Mutations in a minibinder against an NAD(P)-binding domain-containing protein

The target is an NAD(P)-binding domain-containing protein from leotiomyceta.

Target sequence: MQLFVIGGSGRTGKMVIEEALLRGHDVTALVRDPSSIEPRDGLKLVKGTPLIKADIKAAFEASPEIPSVVLVTLSAPRASDSPFAASISPPRLMADSNANIIAVMKEFNVRKIVVMQAFGVGDSWPHMHFLLRMLMKKSNMYLQYDDHNLVDKEVKASGIDYILARPARLEEGEVRPVKIHGNKGQGMAMMASITRESVANWLVDAAEQKTWDSQTPVLAN

Starting binder sequence: NSEEDKEAKRQKAIERDTQIYLKIIKEYRDEFLEAGPDFEDYTDEQVREKARLLIEGIHEEYGQ

Computed backbone of the complex, before any changes:
Amino acid sequence: MQLFVIGGSGRTGKMVIEEALLRGHDVTALVRDPSSIEPRDGLKLVKGTPLIKADIKAAFEASPEIPSVVLVTLSAPRASDSPFAASISPPRLMADSNANIIAVMKEFNVRKIVVMQAFGVGDSWPHMHFLLRMLMKKSNMYLQYDDHNLVDKEVKASGIDYILARPARLEEGEVRPVKIHGNKGQGMAMMASITRESVANWLVDAAEQKTWDSQTPVLAN
Amino acid sequence: NSEEDKEAKRQKAIERDTQIYLKIIKEYRDEFLEAGPDFEDYTDEQVREKARLLIEGIHEEYGQ
């Protein structure tokens, strides 16, 4: 199938592109710096930013076929690994990008979006361990959760067929079986985690299947 | 010994953040008791251990 990827230069995004190509899909990716991703058969790289609607439209027009599914793996980095480090991304990076993506999707009659979010977004917040909720509220981590919460609300209201993936804490490692903890994550362990490669594999599955359509699955290994 | 220096800096940052977080827990304890499990069932040592584990997990997720 023809996939369209936003955030493909990130750690998880690169794994999504790799897995999609290995499965025989074609991928068109909007990236700020095309040199950050190695050219490959079946991969069309288009320079641009999802913060500019015209860049997304140009990338859809450059795609060999109209995309069947859009996958979004955007993140909002901080200055360091510390939860107390300053945000170094625009406050609405993900919300404004997803709004632009949805507008272009509607123009081209592209019906399905898969968005990588996080456990604790939207109605999964109450099921997060209370110490972790305290840490997020009293650090700079809440800034990206505020942006994610806008995405959750706006994508659900868009009329587009969506999957909003809510992975647990990301770690490095091999693909392992993915457990689904409903849409809200009831009963999640304090230190629950999932490998980035497991998430990437699952996001491509979600693009291929209708199983999770209009759901917000909480993912863990 | 560049790898040992990087790990030492990482552990120092985790320890610093753990101490910041422990101060937050102490200061805002009552604000969060209403919204979560019975916080008073945890010993001070259990709170310190859980705080460090959460901070380590965040650093691991965002580490380069």

All structures here are computed, and every binding outcome is a prediction drawn from a modeled interface rather than a measurement.

Mutant 1. With L54W in the binder's third helix, predicted binding drops. The leucine nestles among target L131, L132, M190 and M191, whereas tryptophan keeps only L132 and M191. Binder F39 and K50 also lose L131, and Y42 loses target F130. The indole seems too bulky for this hydrophobic site.

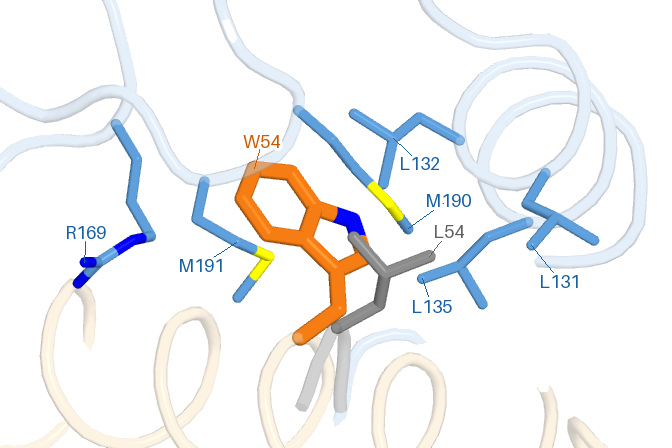
L54W beside target L131, L132, M190 and M191, with the old side chain gray, the new one orange and target residues blue. In every panel, a dashed line is a polar contact in that particular model; the description keeps to bonds found in a majority of the models.

Mutant 2. In the P37R variant, the modeled interaction is about as strong as in the running best, still the starting design. The proline, in the second helix, rests against target F130, while arginine finds no lasting partner. That contact appears dispensable.

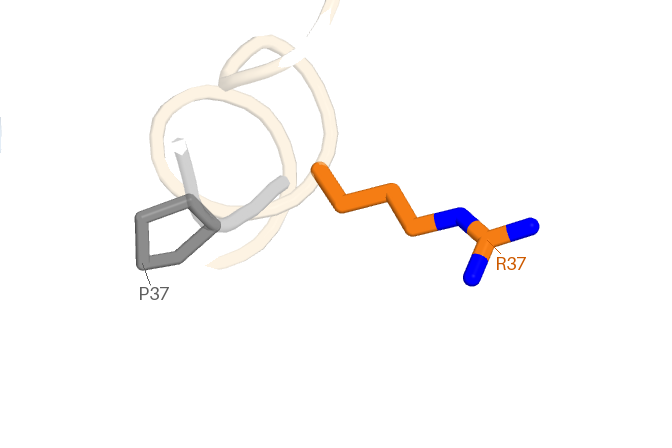
P37R, with the old binder laid onto the new pose and no target residue near enough to draw.

Mutant 3. The binder with L54F should bind about as avidly as the running best. Phenylalanine retains the leucine's contacts and adds target H129. The site apparently accommodates a ring smaller than tryptophan's without rewarding it, and L54 stays.

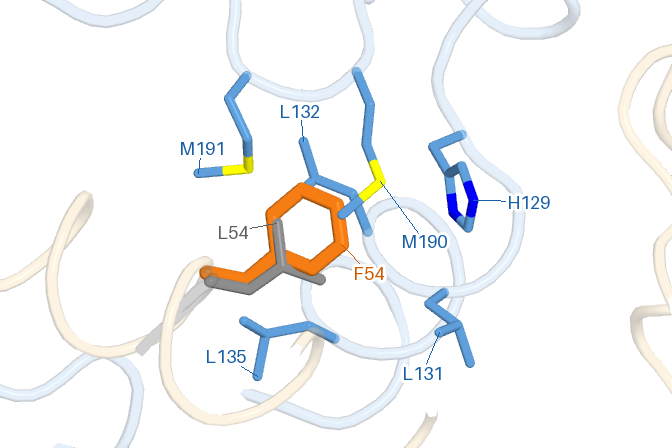
L54F among target H129, L131, L132, M190 and M191.

Mutant 4. With D17S in the first helix, predicted binding falls sharply. The aspartate hydrogen-bonds to S82 and touches F84 in a target loop. The serine mutant cannot be placed reliably, so its contacts are unknown, but serine may lack the reach or charge to hold this loop.

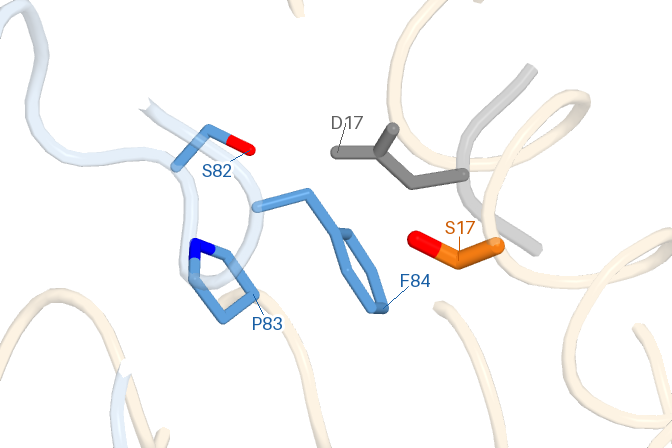
D17S near target S82, P83 and F84.

Mutant 5. In the Y21I variant, the modeled interaction is far weaker than in the running best. This first-helix tyrosine lies against target L135 and hydrogen-bonds to the backbone of L131. Isoleucine keeps the L135 contact but cannot make the bond, and binder F39 loses L131 too. The tyrosine probably supplies a polar anchor that hydrophobic contact cannot replace.

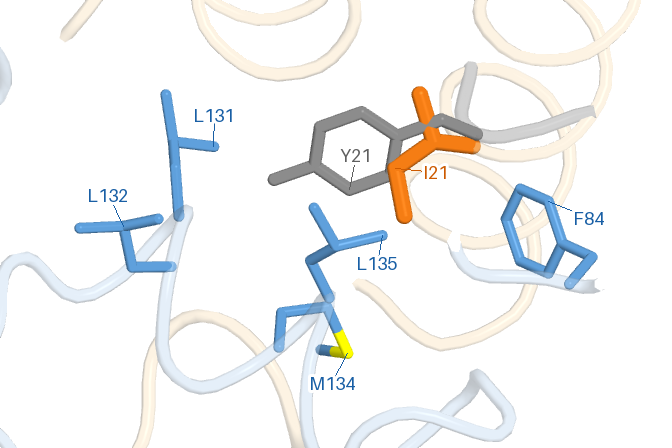
Y21I near target L131, M134 and L135.

Mutant 6. The binder with I55K should bind far less avidly than the running best. The third-helix isoleucine sits against target L135, and with lysine the model settles on no trustworthy arrangement. A charge on this nonpolar surface is the likely cost.

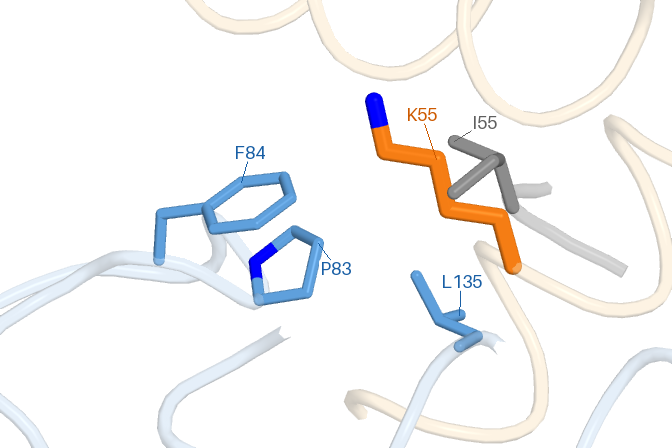
I55K near target P83, F84 and L135.

Mutant 7. With Y42W, in the loop between the second and third helices, predicted binding rises. Tryptophan gives up the tyrosine's hydrogen bond to target H129 but spans both F130 and L131. The first helix adjusts: binder Y21 gains a hydrogen bond to the target's L135 backbone, F32 reaches L131 and A35 reaches F130, while I24 and I25 leave M134 and I25 leaves L131. Broader cover of this hydrophobic patch plausibly outweighs those losses. Y42W is carried forward in the running best.

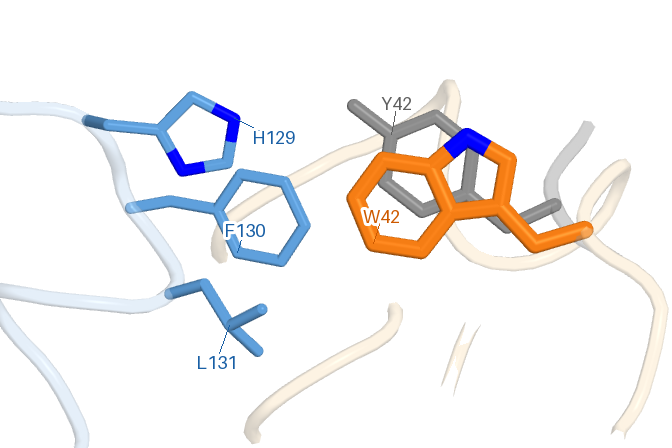
Y42W beside target H129, F130 and L131.

Mutant 8. In the E31P variant, the modeled interaction is much weaker than in the running best. The first-helix glutamate forms a salt bridge with target K138, and proline makes no stable contact. Binder Y21 loses its bond to target L135, F32 loses L131 and W42 loses F130. The missing charge pair is a likely cause, perhaps compounded by proline straining the helix.

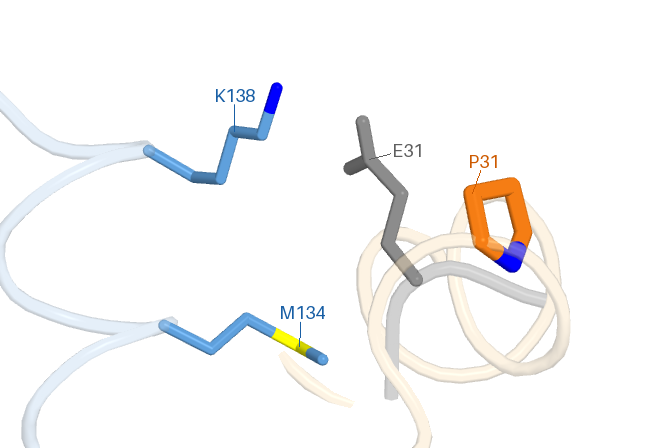
E31P near target M134 and K138.

Mutant 9. The binder with E61Q should bind about as avidly as the running best. At the end of the third helix, E61 touches target R169 and L170 and hydrogen-bonds through its backbone to R11 and R196. Glutamine keeps L170 and R196, though the R169 contact and the R11 bonds from binder positions 61 and 63 disappear. The charge seems unnecessary despite the nearby arginines.

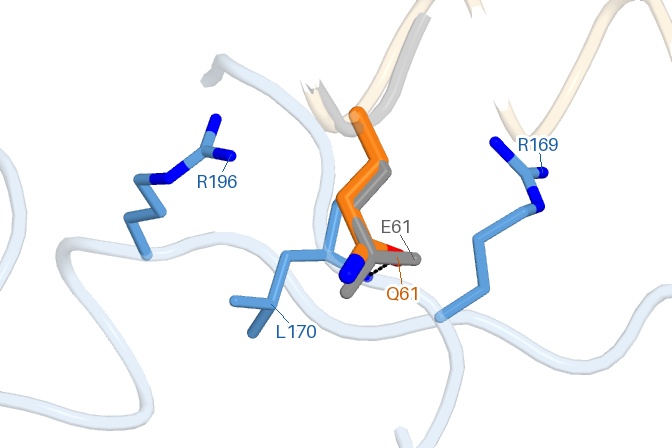
E61Q beside target R169, L170 and R196.

Mutant 10. With E61A, predicted binding holds roughly steady. Even alanine touches target L170 and preserves the backbone bond to R196, suggesting that the main chain does much of the work here. E61 stays.

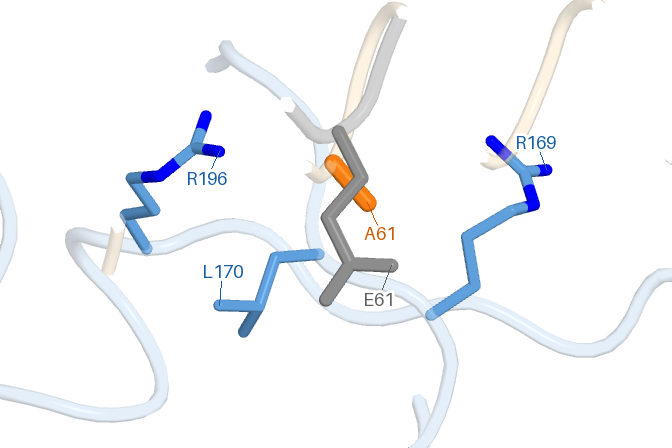
E61A beside target R169, L170 and R196.

Mutant 11. In the variant combining D38E, F39L and Y62F, the modeled interaction is stronger than in the running best. In the second helix, the longer E38 reaches target F130, where aspartate had no regular contact, and L39 maintains the F130 contact. In the third helix, F62 sheds the tyrosine's hydrogen bond to target Q144, stays against R78 and D81, and adds M141. Closer nonpolar packing may explain the gain, but no single mutation can be credited. All three join the running best.

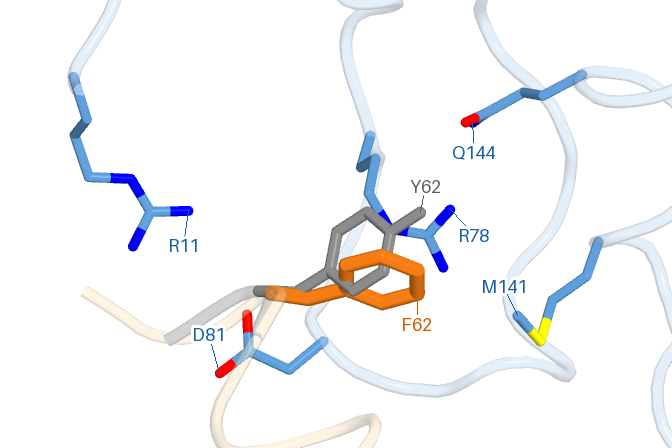
Y62F among target R78, D81, M141 and Q144.

Mutant 12. The binder with E31G should bind far less avidly than the running best. The salt bridge to target K138 goes, binder Y21 loses its bond to L135, and F32 comes off L131 and M134. Renewed contacts from binder I24 and I25 do not compensate. Glycine, like proline, is poor in helices, so charge and helix stability both remain possible causes.

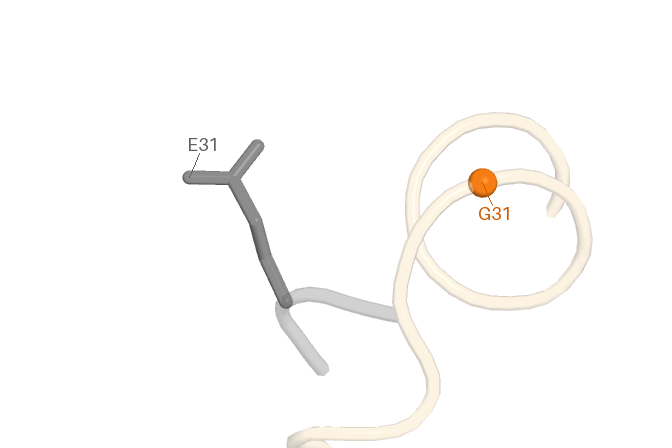
E31G, with the old binder laid onto the new pose and no target residue near enough to draw.

Mutant 13. With Y28F, L53F and E60F together, predicted binding drops. F28, in the first helix, still lies against target K138. In the third helix, F53 keeps target M191 and adds R169, while F60 trades the glutamate's salt bridge with R169 for a backbone bond to R196. Binder L39 loses target F130 and L54 loses M191. The lost bridge or crowding by the new rings could be responsible, but the effects cannot be separated.

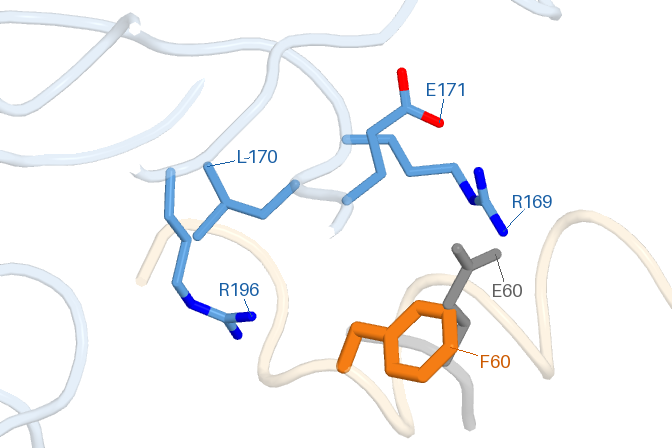
E60F near target R169, L170, E171 and R196.

Mutant 14. In the variant combining D17E, Y21I and I58R, the modeled interaction is far weaker than in the running best, and no dependable pose emerges. The original residues hold target S82 and F84 (D17), the L131 and L135 backbone (Y21), and P83, L135 and M141 (I58, third helix). Y21I was already very costly alone and may suffice. Arginine also looks ill suited to the nonpolar site at 58, but neither it nor D17E is tested separately.

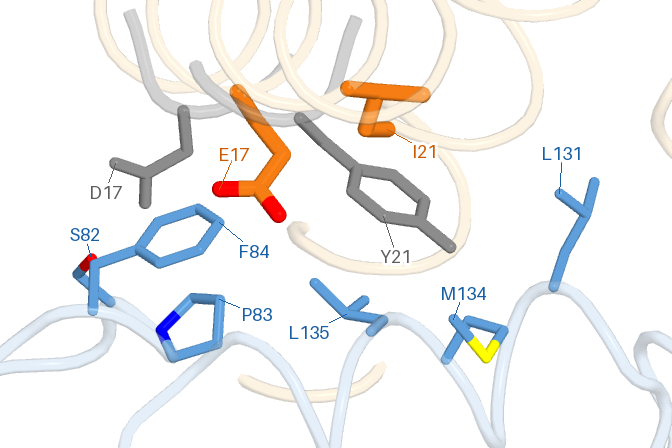
Y21I and D17E near target S82, F84, L131 and L135, with the variant laid onto the earlier design's pose.

Mutant 15. The binder with E31T should bind much less avidly than the running best. Threonine cannot form the salt bridge to target K138, and binder Y28 shifts from K138 to M134. As with proline and glycine, binder Y21 loses its L135 bond and F32 loses L131. Such different replacements giving the same pattern suggest that the bridge positions the first helix, although none of them favors a helix as glutamate does.

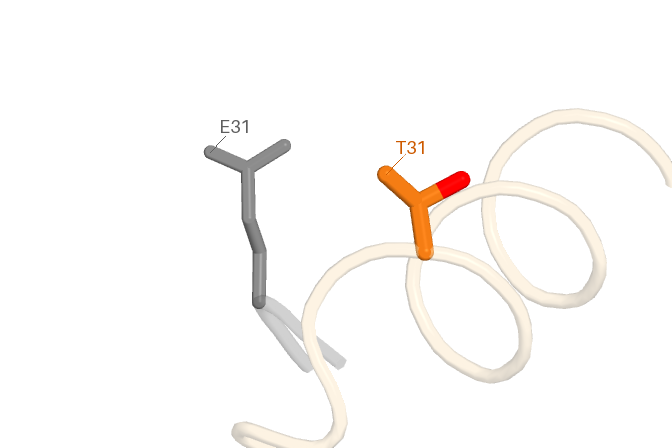
E31T, with the old binder laid onto the new pose and no target residue near enough to draw.

Mutant 16. With I20V, I55M and F62Y together, predicted binding holds about steady. First-helix V20 still touches target F84, and M55 extends from L135 to P83 and F84. Meanwhile Y62 loses target M141, and binder L54 loses L132 and M191. Gains and losses may cancel, though position 55 appears to accept another nonpolar residue. None is kept.

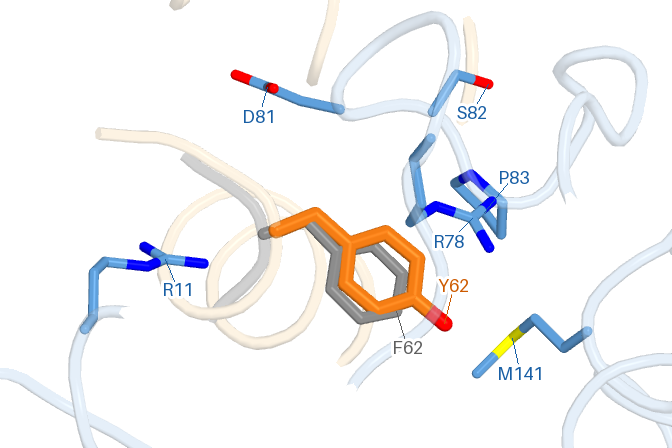
F62Y near target R78, D81 and M141.

Mutant 17. In the F62L variant, the modeled interaction is about as strong as in the running best. Leucine stays against target R78 and D81 but misses M141, so neither the ring nor that contact seems essential. F62 stays.

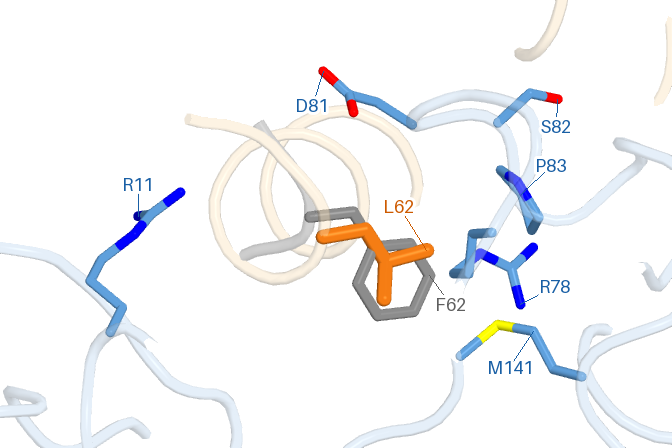
F62L near target R78, D81 and M141.

Mutant 18. The binder with L54F, E61D and Q64I should bind about as avidly as the running best. F54 again adds target H129, and D61 forms salt bridges with R11 and R196. The terminal glutamine only grazes the target, whereas I64 meets A118, Q144, Y145 and H148. Binder F62, however, moves from target R78, D81 and M141 to L132 and M136. The binder's tail seems to exchange one fit for another, and these mutations are not kept.

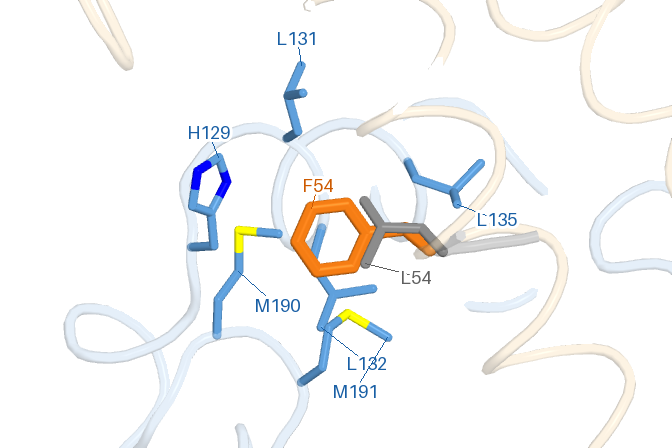
L54F among target H129, L131, L132, M190 and M191.

The best design overall is mutant 11, carrying D38E, F39L, Y42W and Y62F. It is predicted to bind far better than the starting design, with a confidently modeled interface.

Final binder sequence: NSEEDKEAKRQKAIERDTQIYLKIIKEYRDEFLEAGPELEDWTDEQVREKARLLIEGIHEEFGQ

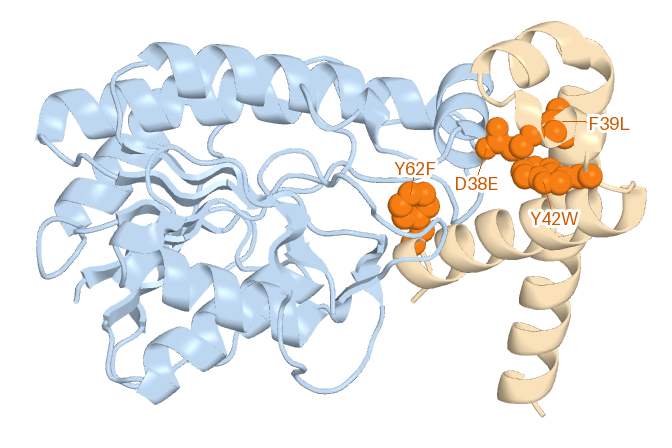
The final complex, with the target pale blue, the binder pale orange and side chains that differ from the start as orange spheres.

The predictions favor nonpolar cover of the target helix bearing F130, L131, L132, M134 and L135. On the binder, that means tryptophan at 42, leucine or phenylalanine at 54, and a hydrophobic residue at 55, supported by F32, L39 and I58. They also favor three polar anchors on the binder's first helix: aspartate at 17 for target S82, tyrosine at 21 for the L131 and L135 backbone, and glutamate at 31 for K138. The case for keeping binder E60 against target R169 is less certain. Binder positions 37, 61 and 62 tolerate the changes tried, and extra contacts at the tail bring no clear gain. The models argue against removing a first-helix anchor, placing lysine at 55 or enlarging 54 to tryptophan.